The target is phenylpyruvate tautomerase PptA from Spirochaetales, a member of the 4-oxalocrotonate tautomerase family. The binder, a nanobody, faces a site made of helical surface and neighbouring loops.

Target sequence: MPLVKISVRDSWTSERIKELNKVVHEGLVSALKIEDRDFFHRVYKFSKEDFVFPDFKSENFMIIELHLFPGRTDEQKEAVYREICQNVGKLGVAPADIFIQIIEQPDINWGIGGKARK

Starting nanobody: QVQLQESGGGLVQAGGSLRLSCAASGYSISNYLMGWYRQAPGKEREFVAAIDTDGITFYADSVKGRFTISRDNAKNTVYLQMNSLKPEDTAVYYCAAYQTRGVMRMYWGQGTQVTVSS

Computed backbone of the complex, before any changes:
Amino acid sequence: MPLVKISVRDSWTSERIKELNKVVHEGLVSALKIEDRDFFHRVYKFSKEDFVFPDFKSENFMIIELHLFPGRTDEQKEAVYREICQNVGKLGVAPADIFIQIIEQPDINWGIGGKARK
Amino acid sequence: QVQLQESGGGLVQAGGSLRLSCAASGYSISNYLMGWYRQAPGKEREFVAAIDTDGITFYADSVKGRFTISRDNAKNTVYLQMNSLKPEDTAVYYCAAYQTRGVMRMYWGQGTQVTVSS
């Protein structure tokens, strides 16, 4: 069950963001074998002044933060990077513009329905 | 020092084909994400195609199905086969090498002009 945060420029339209969420999620389903309903995304749109990155990045630059339960293997993490870049690339986004960070937290750090995941 | 030299640009009729080459020296391309970008006058440089160290390819939506990127690590060369060319493909095309492991760096070629007449 990943919590997904995607940071993009405010030039992204609502329709393009809908497609972005879909193809990122499909990459997670493929790489991590999560269920399709495990779809928890937040998209953050930044003005030009509020999203600073090196000049070799384009207006398609994005940061994708993936908050995961612990226990994923290195192979699964590599598949996440590959599958997401491949899927988002079909939208015309260069792989050099896709910056992915995996953030794992121990089970005690996940609270759902007032209880720790354990 | 990394050096990239493009060749194969020129003038071509709409519907025609061109093949761009990018010869690298000073390093082996086998360890780099290689890509093609283009810049039309008065526009920002935009992503065209990329190929990673495992041979996985990425394409901008505007060129998908018409352009094919490939690499020949033995010849230290990257290619862009451009078919079904349109006037909107007119641009200077740049080869790029992107280092995704370790220190992130992008190296650029000098560019080659592609002009598509209607």
């Amino acid at each position: 069950m990943p919590l997904v945060k995607i940071s993009v420029r405010d030039s992204w339209t609502s329709e393009r963001i809908k497609e972005l969420n879909k193809v990122v999620h499909e990459g997670l389903v493929s790489a991590l074998k999560i269920e399709d309903r495990d779809f928890f995304h937040r998209v953050y749109k930044f003005s030009k002044e509020d999203f600073v990155f090196p000049d070799f990045k384009s207006e398609n630059f994005m940061i994708i933060e993936l908050h995961l339960f612990p226990g994923r293997t290195d192979e699964q993490k590599e598949a996440v990077y590959r599958e997401i870049c491949q899927n988002v690339g079909k939208l015309g986004v260069a792989p050099a513009d896709i910056f992915i960070q995996i953030i794992e937290q121990p089970d005690i750090n996940w609270g759902i329905g007032g209880k720790a995941r354990k | 020092q990394v050096q990239l030299q493009e060749s194969g640009g020129g003038l071509v009729q709409a519907g025609g084909s061109l093949r761009l080459s990018c010869a690298a020296s000073g390093y082996s391309i086998s360890n780099y994400l290689m890509g093609w970008y283009r810049q039309a006058p008065g526009k920002e440089r935009e992503f065209v195609a990329a190929i990673d160290t495992d041979g996985i390819t990425f394409y901008a939506d505007s060129v998908k199905g018409r352009f094919t990127i490939s690499r020949d690590n033995a010849k230290n060369t990257v290619y862009l086969q451009m078919n079904s060319l349109k006037p909107e493909d007119t641009a200077v095309y740049y080869c790029a090498a992107y280092q995704t492991r370790g220190v992130m760096r992008m190296y650029w070629g000098q560019g080659t002009q592609v002009t598509v007449s209607s």

Numbering runs sequentially along each chain and follows no antibody scheme. All structures and binding outcomes here are computational estimates, and none has been measured.

At the start, the nanobody's Leu33, Phe47 and Ala50 gather around target Pro95, while its Ile56 and Phe58 lie against the helix bearing target Gln86. CDR3 reaches target Phe56, Lys57, Ala96 and Phe99. Each trial modifies the running best, initially this design, and is compared with it.

The first trial pairs Tyr98Trp with Met104Ile, both in CDR3, and is predicted to impair binding. Tyr98 sits against target Phe56 and Ala96 and hydrogen-bonds to Lys57, while Met104 touches target Phe99. Tryptophan is bulkier and lacks the hydroxyl, and isoleucine is less flexible than methionine. The variant cannot be placed reliably on the target, so its contacts are unknown, and either replacement could be responsible.

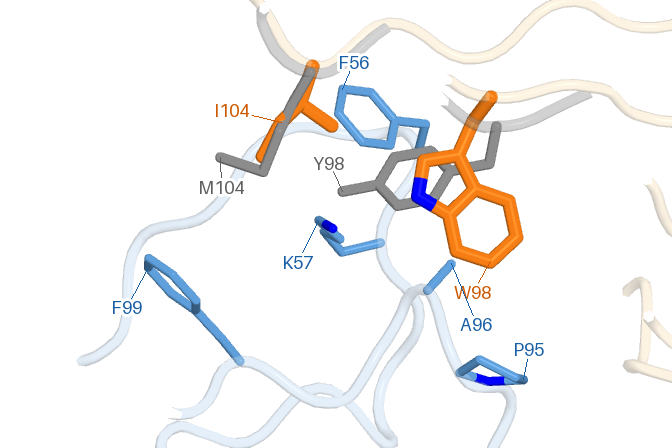
Tyr98Trp and Met104Ile near target Phe56, Lys57, Ala96 and Phe99, with old side chains gray, new ones orange and target residues blue. The close-ups each come from a single predicted structure, whose polar contacts are dashed; only those that persist from model to model count as bonds in the text.

Ala50Ile, in CDR2, is predicted to impair binding. The alanine's methyl group rests against target Pro95. The variant has no dependable bound model, but a reasonable inference is that a larger, branched side chain crowds this spot.

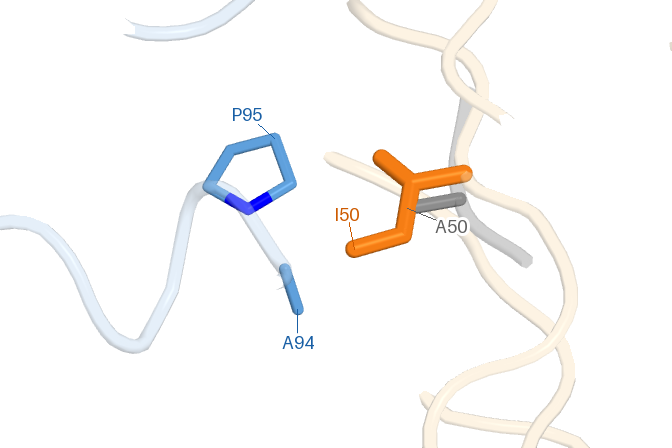
Ala50Ile beside target Ala94 and Pro95.

With Ala50Gly and Tyr98Met together, predicted binding is impaired. Glycine removes the methyl that meets target Pro95, and methionine has neither the ring nor the hydroxyl that Tyr98 presents to the Phe56 and Lys57 loop. The complex is too uncertain to show which loss matters.

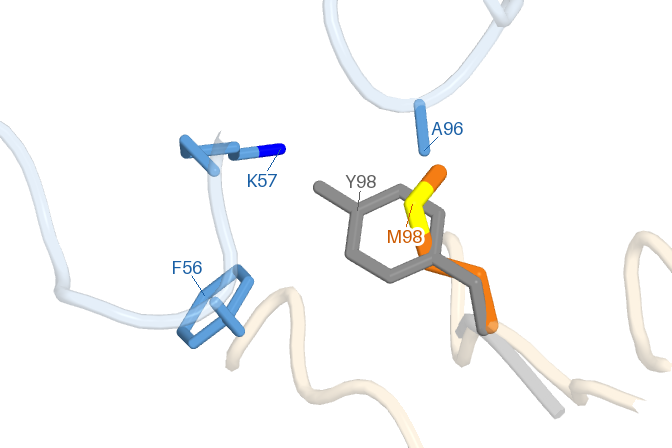
Tyr98Met near target Phe56, Lys57 and Ala96.

Leu33Tyr in CDR1 and Met106Trp in CDR3 are jointly predicted to impair binding. Leu33 contacts target Pro95 and Ala96, and Met106 contacts target Phe56. Large, rigid rings may fit less easily than these aliphatic chains, though no trustworthy geometry emerges to confirm it.

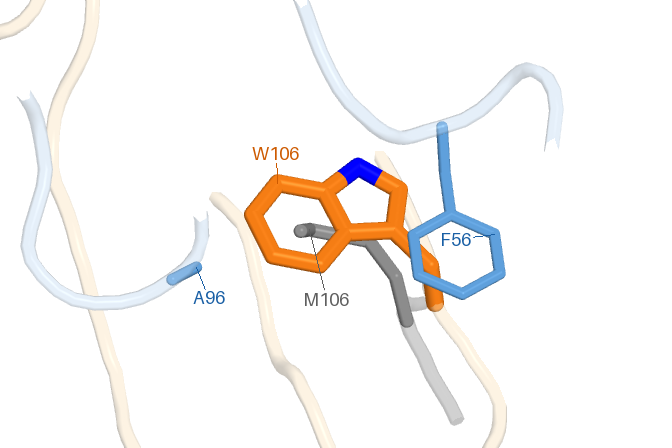
Met106Trp near target Phe56 and Ala96.

For Leu33Ala with Tyr98Pro, the prediction is severely impaired binding. Alanine shortens the side chain that reaches target Pro95 and Ala96, while proline removes the group that bonds to target Lys57 and constrains the CDR3 backbone. Either could be costly, and the variant's position on the target is unresolved.

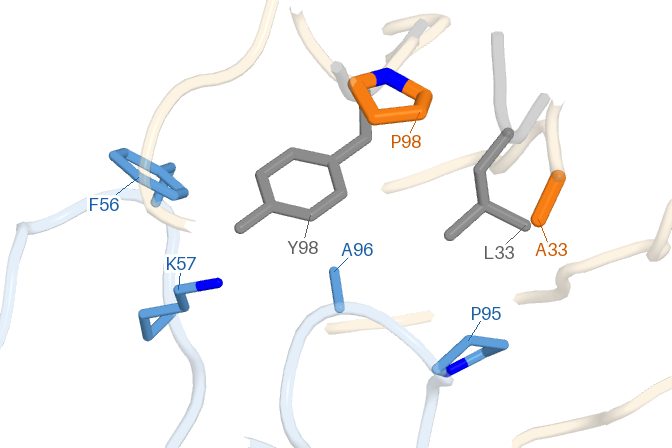
Leu33Ala and Tyr98Pro near target Phe56, Lys57, Pro95 and Ala96.

The next trial, Tyr59His with Tyr98Val, is predicted to impair binding. Tyr59, in CDR2, only grazes target Gly89, Lys90 and Gly92. Valine at 98 cannot make a side-chain hydrogen bond to target Lys57, making it the likelier cause, but that is a guess without a reliable complex.

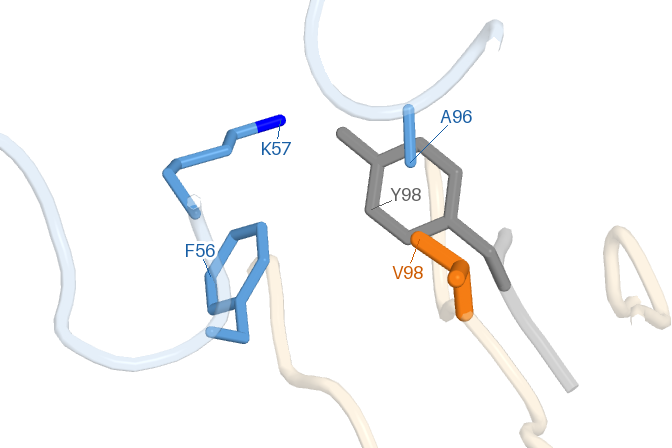
Tyr98Val near target Phe56, Lys57 and Ala96.

Phe58His combined with Met104Glu is predicted to improve binding. In CDR2, histidine keeps the phenylalanine's contacts with target Gln86 and Pro95 but loses Cys85. In CDR3, position 104 leaves target Phe99, and the glutamate lies against Phe56 and forms a salt bridge with Lys57. Pairing with that positive charge is a plausible source of the gain, although neither replacement is tested alone. Both enter the running best.

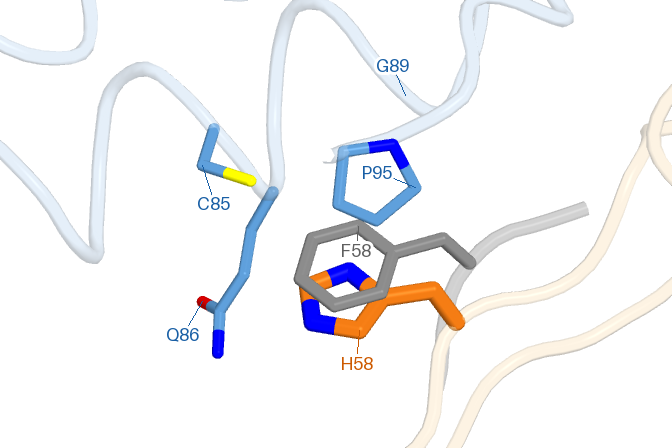
Phe58His among target Cys85, Gln86, Gly89 and Pro95.

Tyr98Lys is predicted to impair binding sharply. In the running best, Tyr98 hydrogen-bonds to target Lys57 and touches Ala96. The variant yields no convincing complex, but lysine would put a positive charge near Lys57 and remove the aromatic ring. This single replacement shows that the predictions are sensitive to position 98 itself.

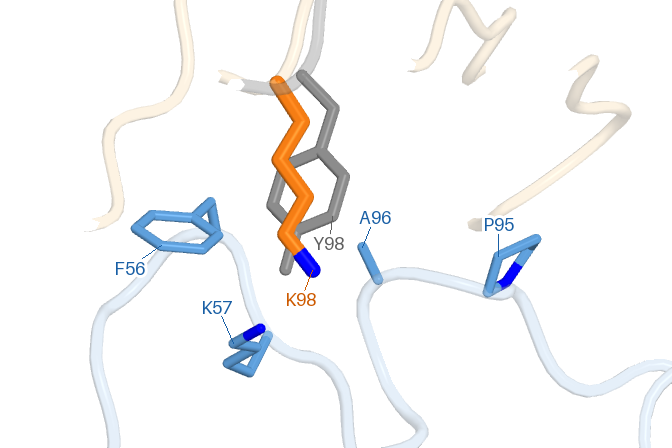
Tyr98Lys near target Phe56, Lys57, Pro95 and Ala96.

Gly102Pro, in CDR3, is predicted to improve binding and is carried forward. Neither residue makes a persistent contact with the target, so the contacts do not explain the gain. Proline restricts the backbone far more than glycine and may hold the loop in a useful shape.

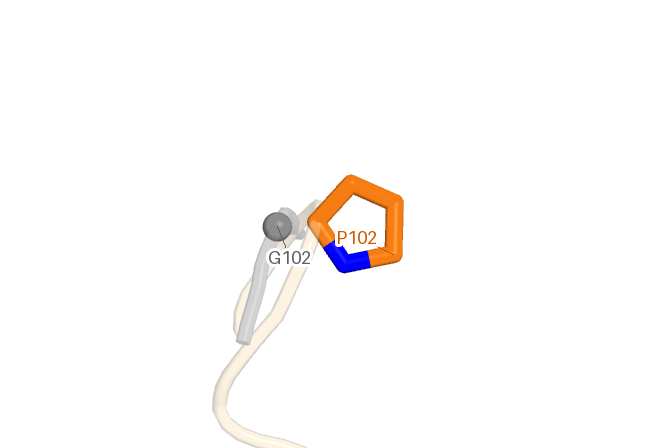
Gly102Pro, with no target residue close enough to be drawn.

With His58Tyr, predicted binding improves greatly. In the model of the running best, His58 touches target Cys85 as well as Gln86 and Pro95. Tyrosine keeps these contacts and adds Gly89. A glycine leaves an exposed stretch of helix surface, which the larger, flat side chain probably covers better. Tyr58 joins the running best.

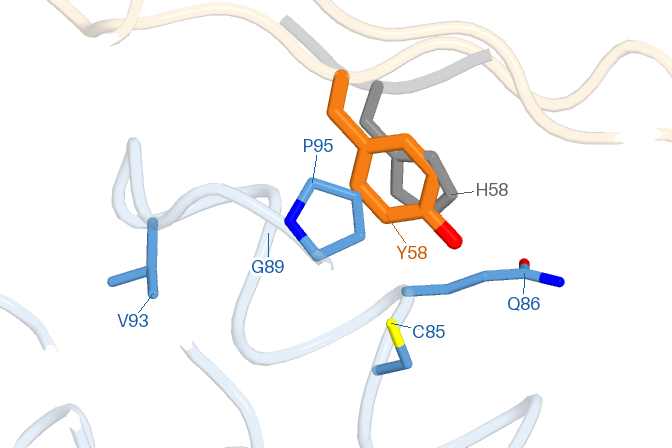
His58Tyr among target Cys85, Gln86, Gly89, Val93 and Pro95.

Tyr58Val together with Tyr59Asn is predicted to impair binding heavily. Valine still touches target Gln86 and Gly89 but no longer reaches Cys85 or Pro95. Position 59 stays at the margin, brushing target Gly89 and Lys90 where it had brushed Gly89 and Gly92. The lost coverage at 58 seems the likelier cause, though the pair is not separated.

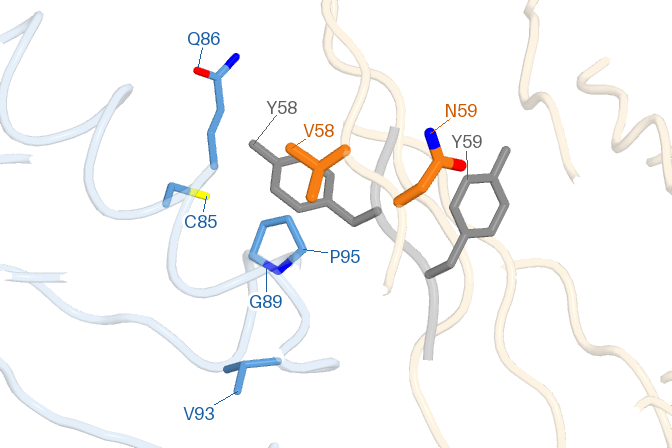
Tyr58Val and Tyr59Asn near target Cys85, Gln86, Gly89 and Pro95.

Combining Tyr58Arg with Tyr98Trp leaves predicted binding badly impaired. Arginine brings a charge to the largely uncharged patch around target Cys85, Gly89 and Pro95, and tryptophan removes the hydroxyl available to target Lys57. With both tyrosines gone and no credible bound arrangement, the effect cannot be divided between them.

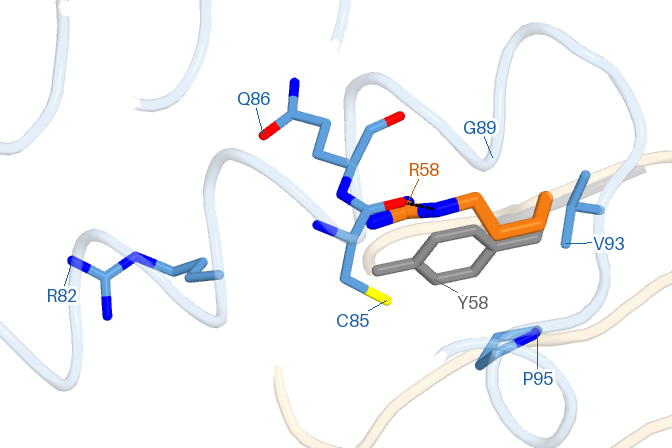
Tyr58Arg near target Arg82, Cys85, Gln86, Gly89 and Pro95.

Tyr58Gln alone is predicted to impair binding by a wide margin. Glutamine hydrogen-bonds to the backbone of target Cys85 and still touches Gly89 and Pro95, but loses Gln86. The new bond apparently cannot make up for the ring, which suggests that this patch rewards broad aromatic coverage.

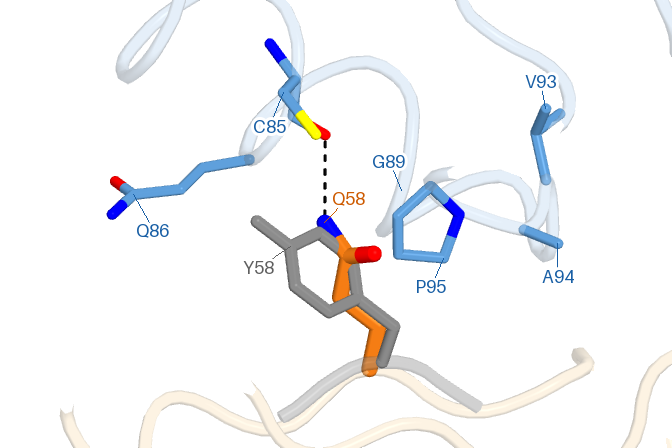
Tyr58Gln near target Cys85, Gln86, Gly89 and Pro95.

Ile56Thr, in CDR2, leaves predicted binding about the same and is not kept. Threonine touches target Gln86 just as isoleucine does, so this spot seems to tolerate a smaller, more polar residue. Elsewhere the model loses the contact of Tyr58 with target Gln86 and the hydrogen bond from Tyr98 to target Lys57, a caution against treating any one modelled contact as essential.

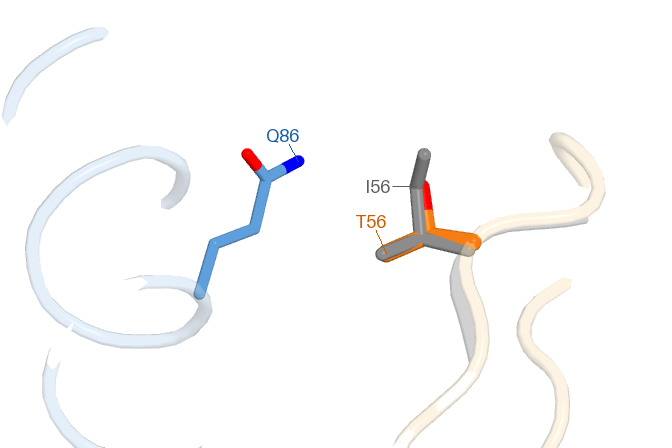
Ile56Thr beside target Gln86.

Arg105Leu, in CDR3, makes no appreciable difference to predicted binding, and the running best stands. Both side chains only skim target Phe56, which probably explains why trading a charge for a hydrophobic group matters so little.

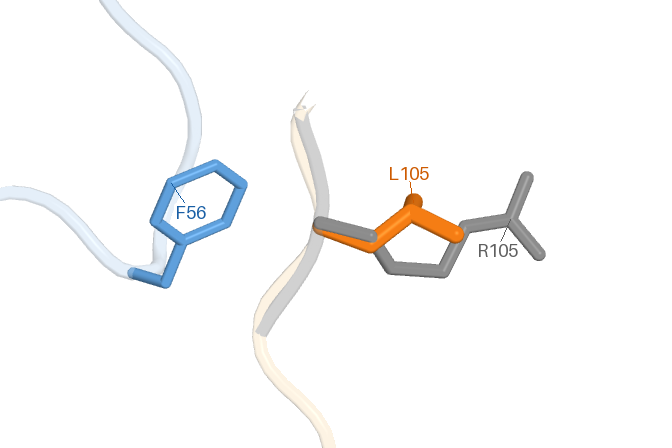
Arg105Leu near target Phe56.

Ala50Tyr with Tyr98Phe is predicted to impair binding substantially. Tyr50 extends from target Pro95 to Ala94 and Ala96, while Phe98 keeps Ala96 but loses the hydrogen bond to Lys57. Nearby, the nanobody's Leu33 leaves Pro95, its Ile56 shifts from Gln86 to Arg82, and its Thr57 gains a backbone hydrogen bond to Gln86. Nanobody Glu44 also moves away from the like charge of target Glu59. The bulky Tyr50 may be pushing the interface out of register, but the missing hydroxyl at 98 could contribute too.

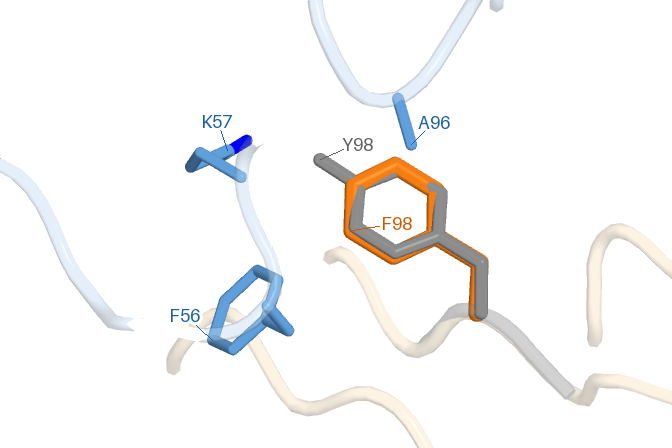
Tyr98Phe near target Phe56, Lys57 and Ala96.

The best design overall carries Phe58Tyr, Gly102Pro and Met104Glu. It is predicted to bind far better than the start, and its interface is modelled with confidence.

Final nanobody: QVQLQESGGGLVQAGGSLRLSCAASGYSISNYLMGWYRQAPGKEREFVAAIDTDGITYYADSVKGRFTISRDNAKNTVYLQMNSLKPEDTAVYYCAAYQTRPVERMYWGQGTQVTVSS

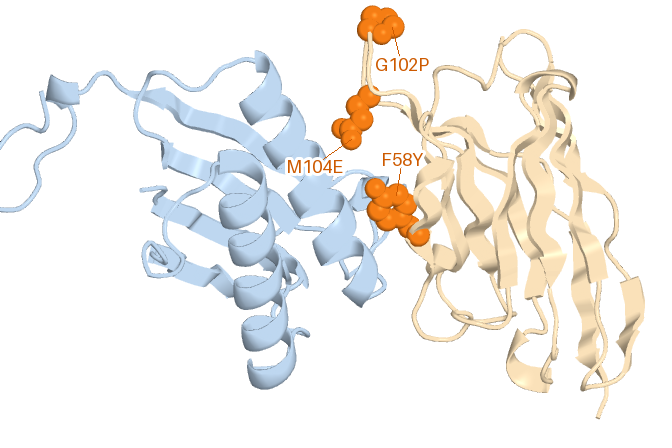
The whole final complex, with the target pale blue, the nanobody pale orange and side chains that differ from the start as orange spheres.

On this target, the predictions favor an aromatic ring at nanobody position 58, with tyrosine spanning target Cys85, Gln86, Gly89 and Pro95. They favor keeping Leu33, Phe47 and a small Ala50 as a nonpolar surround for that proline. At the target's Phe56 and Lys57 loop, the preferred arrangement has Tyr98 and an acidic Glu104 engaging the lysine, with Glu104, Met106 and framework Trp108 against the phenylalanine. Proline is favored at 102 despite making no lasting contact, and positions 56 and 105 tolerate the replacements tried.

The predictions argue against added bulk at 50, a non-aromatic side chain at 58, and replacing Tyr98, particularly with a positive charge. Every variant lacking that tyrosine is predicted to bind worse, although only lysine is tested alone.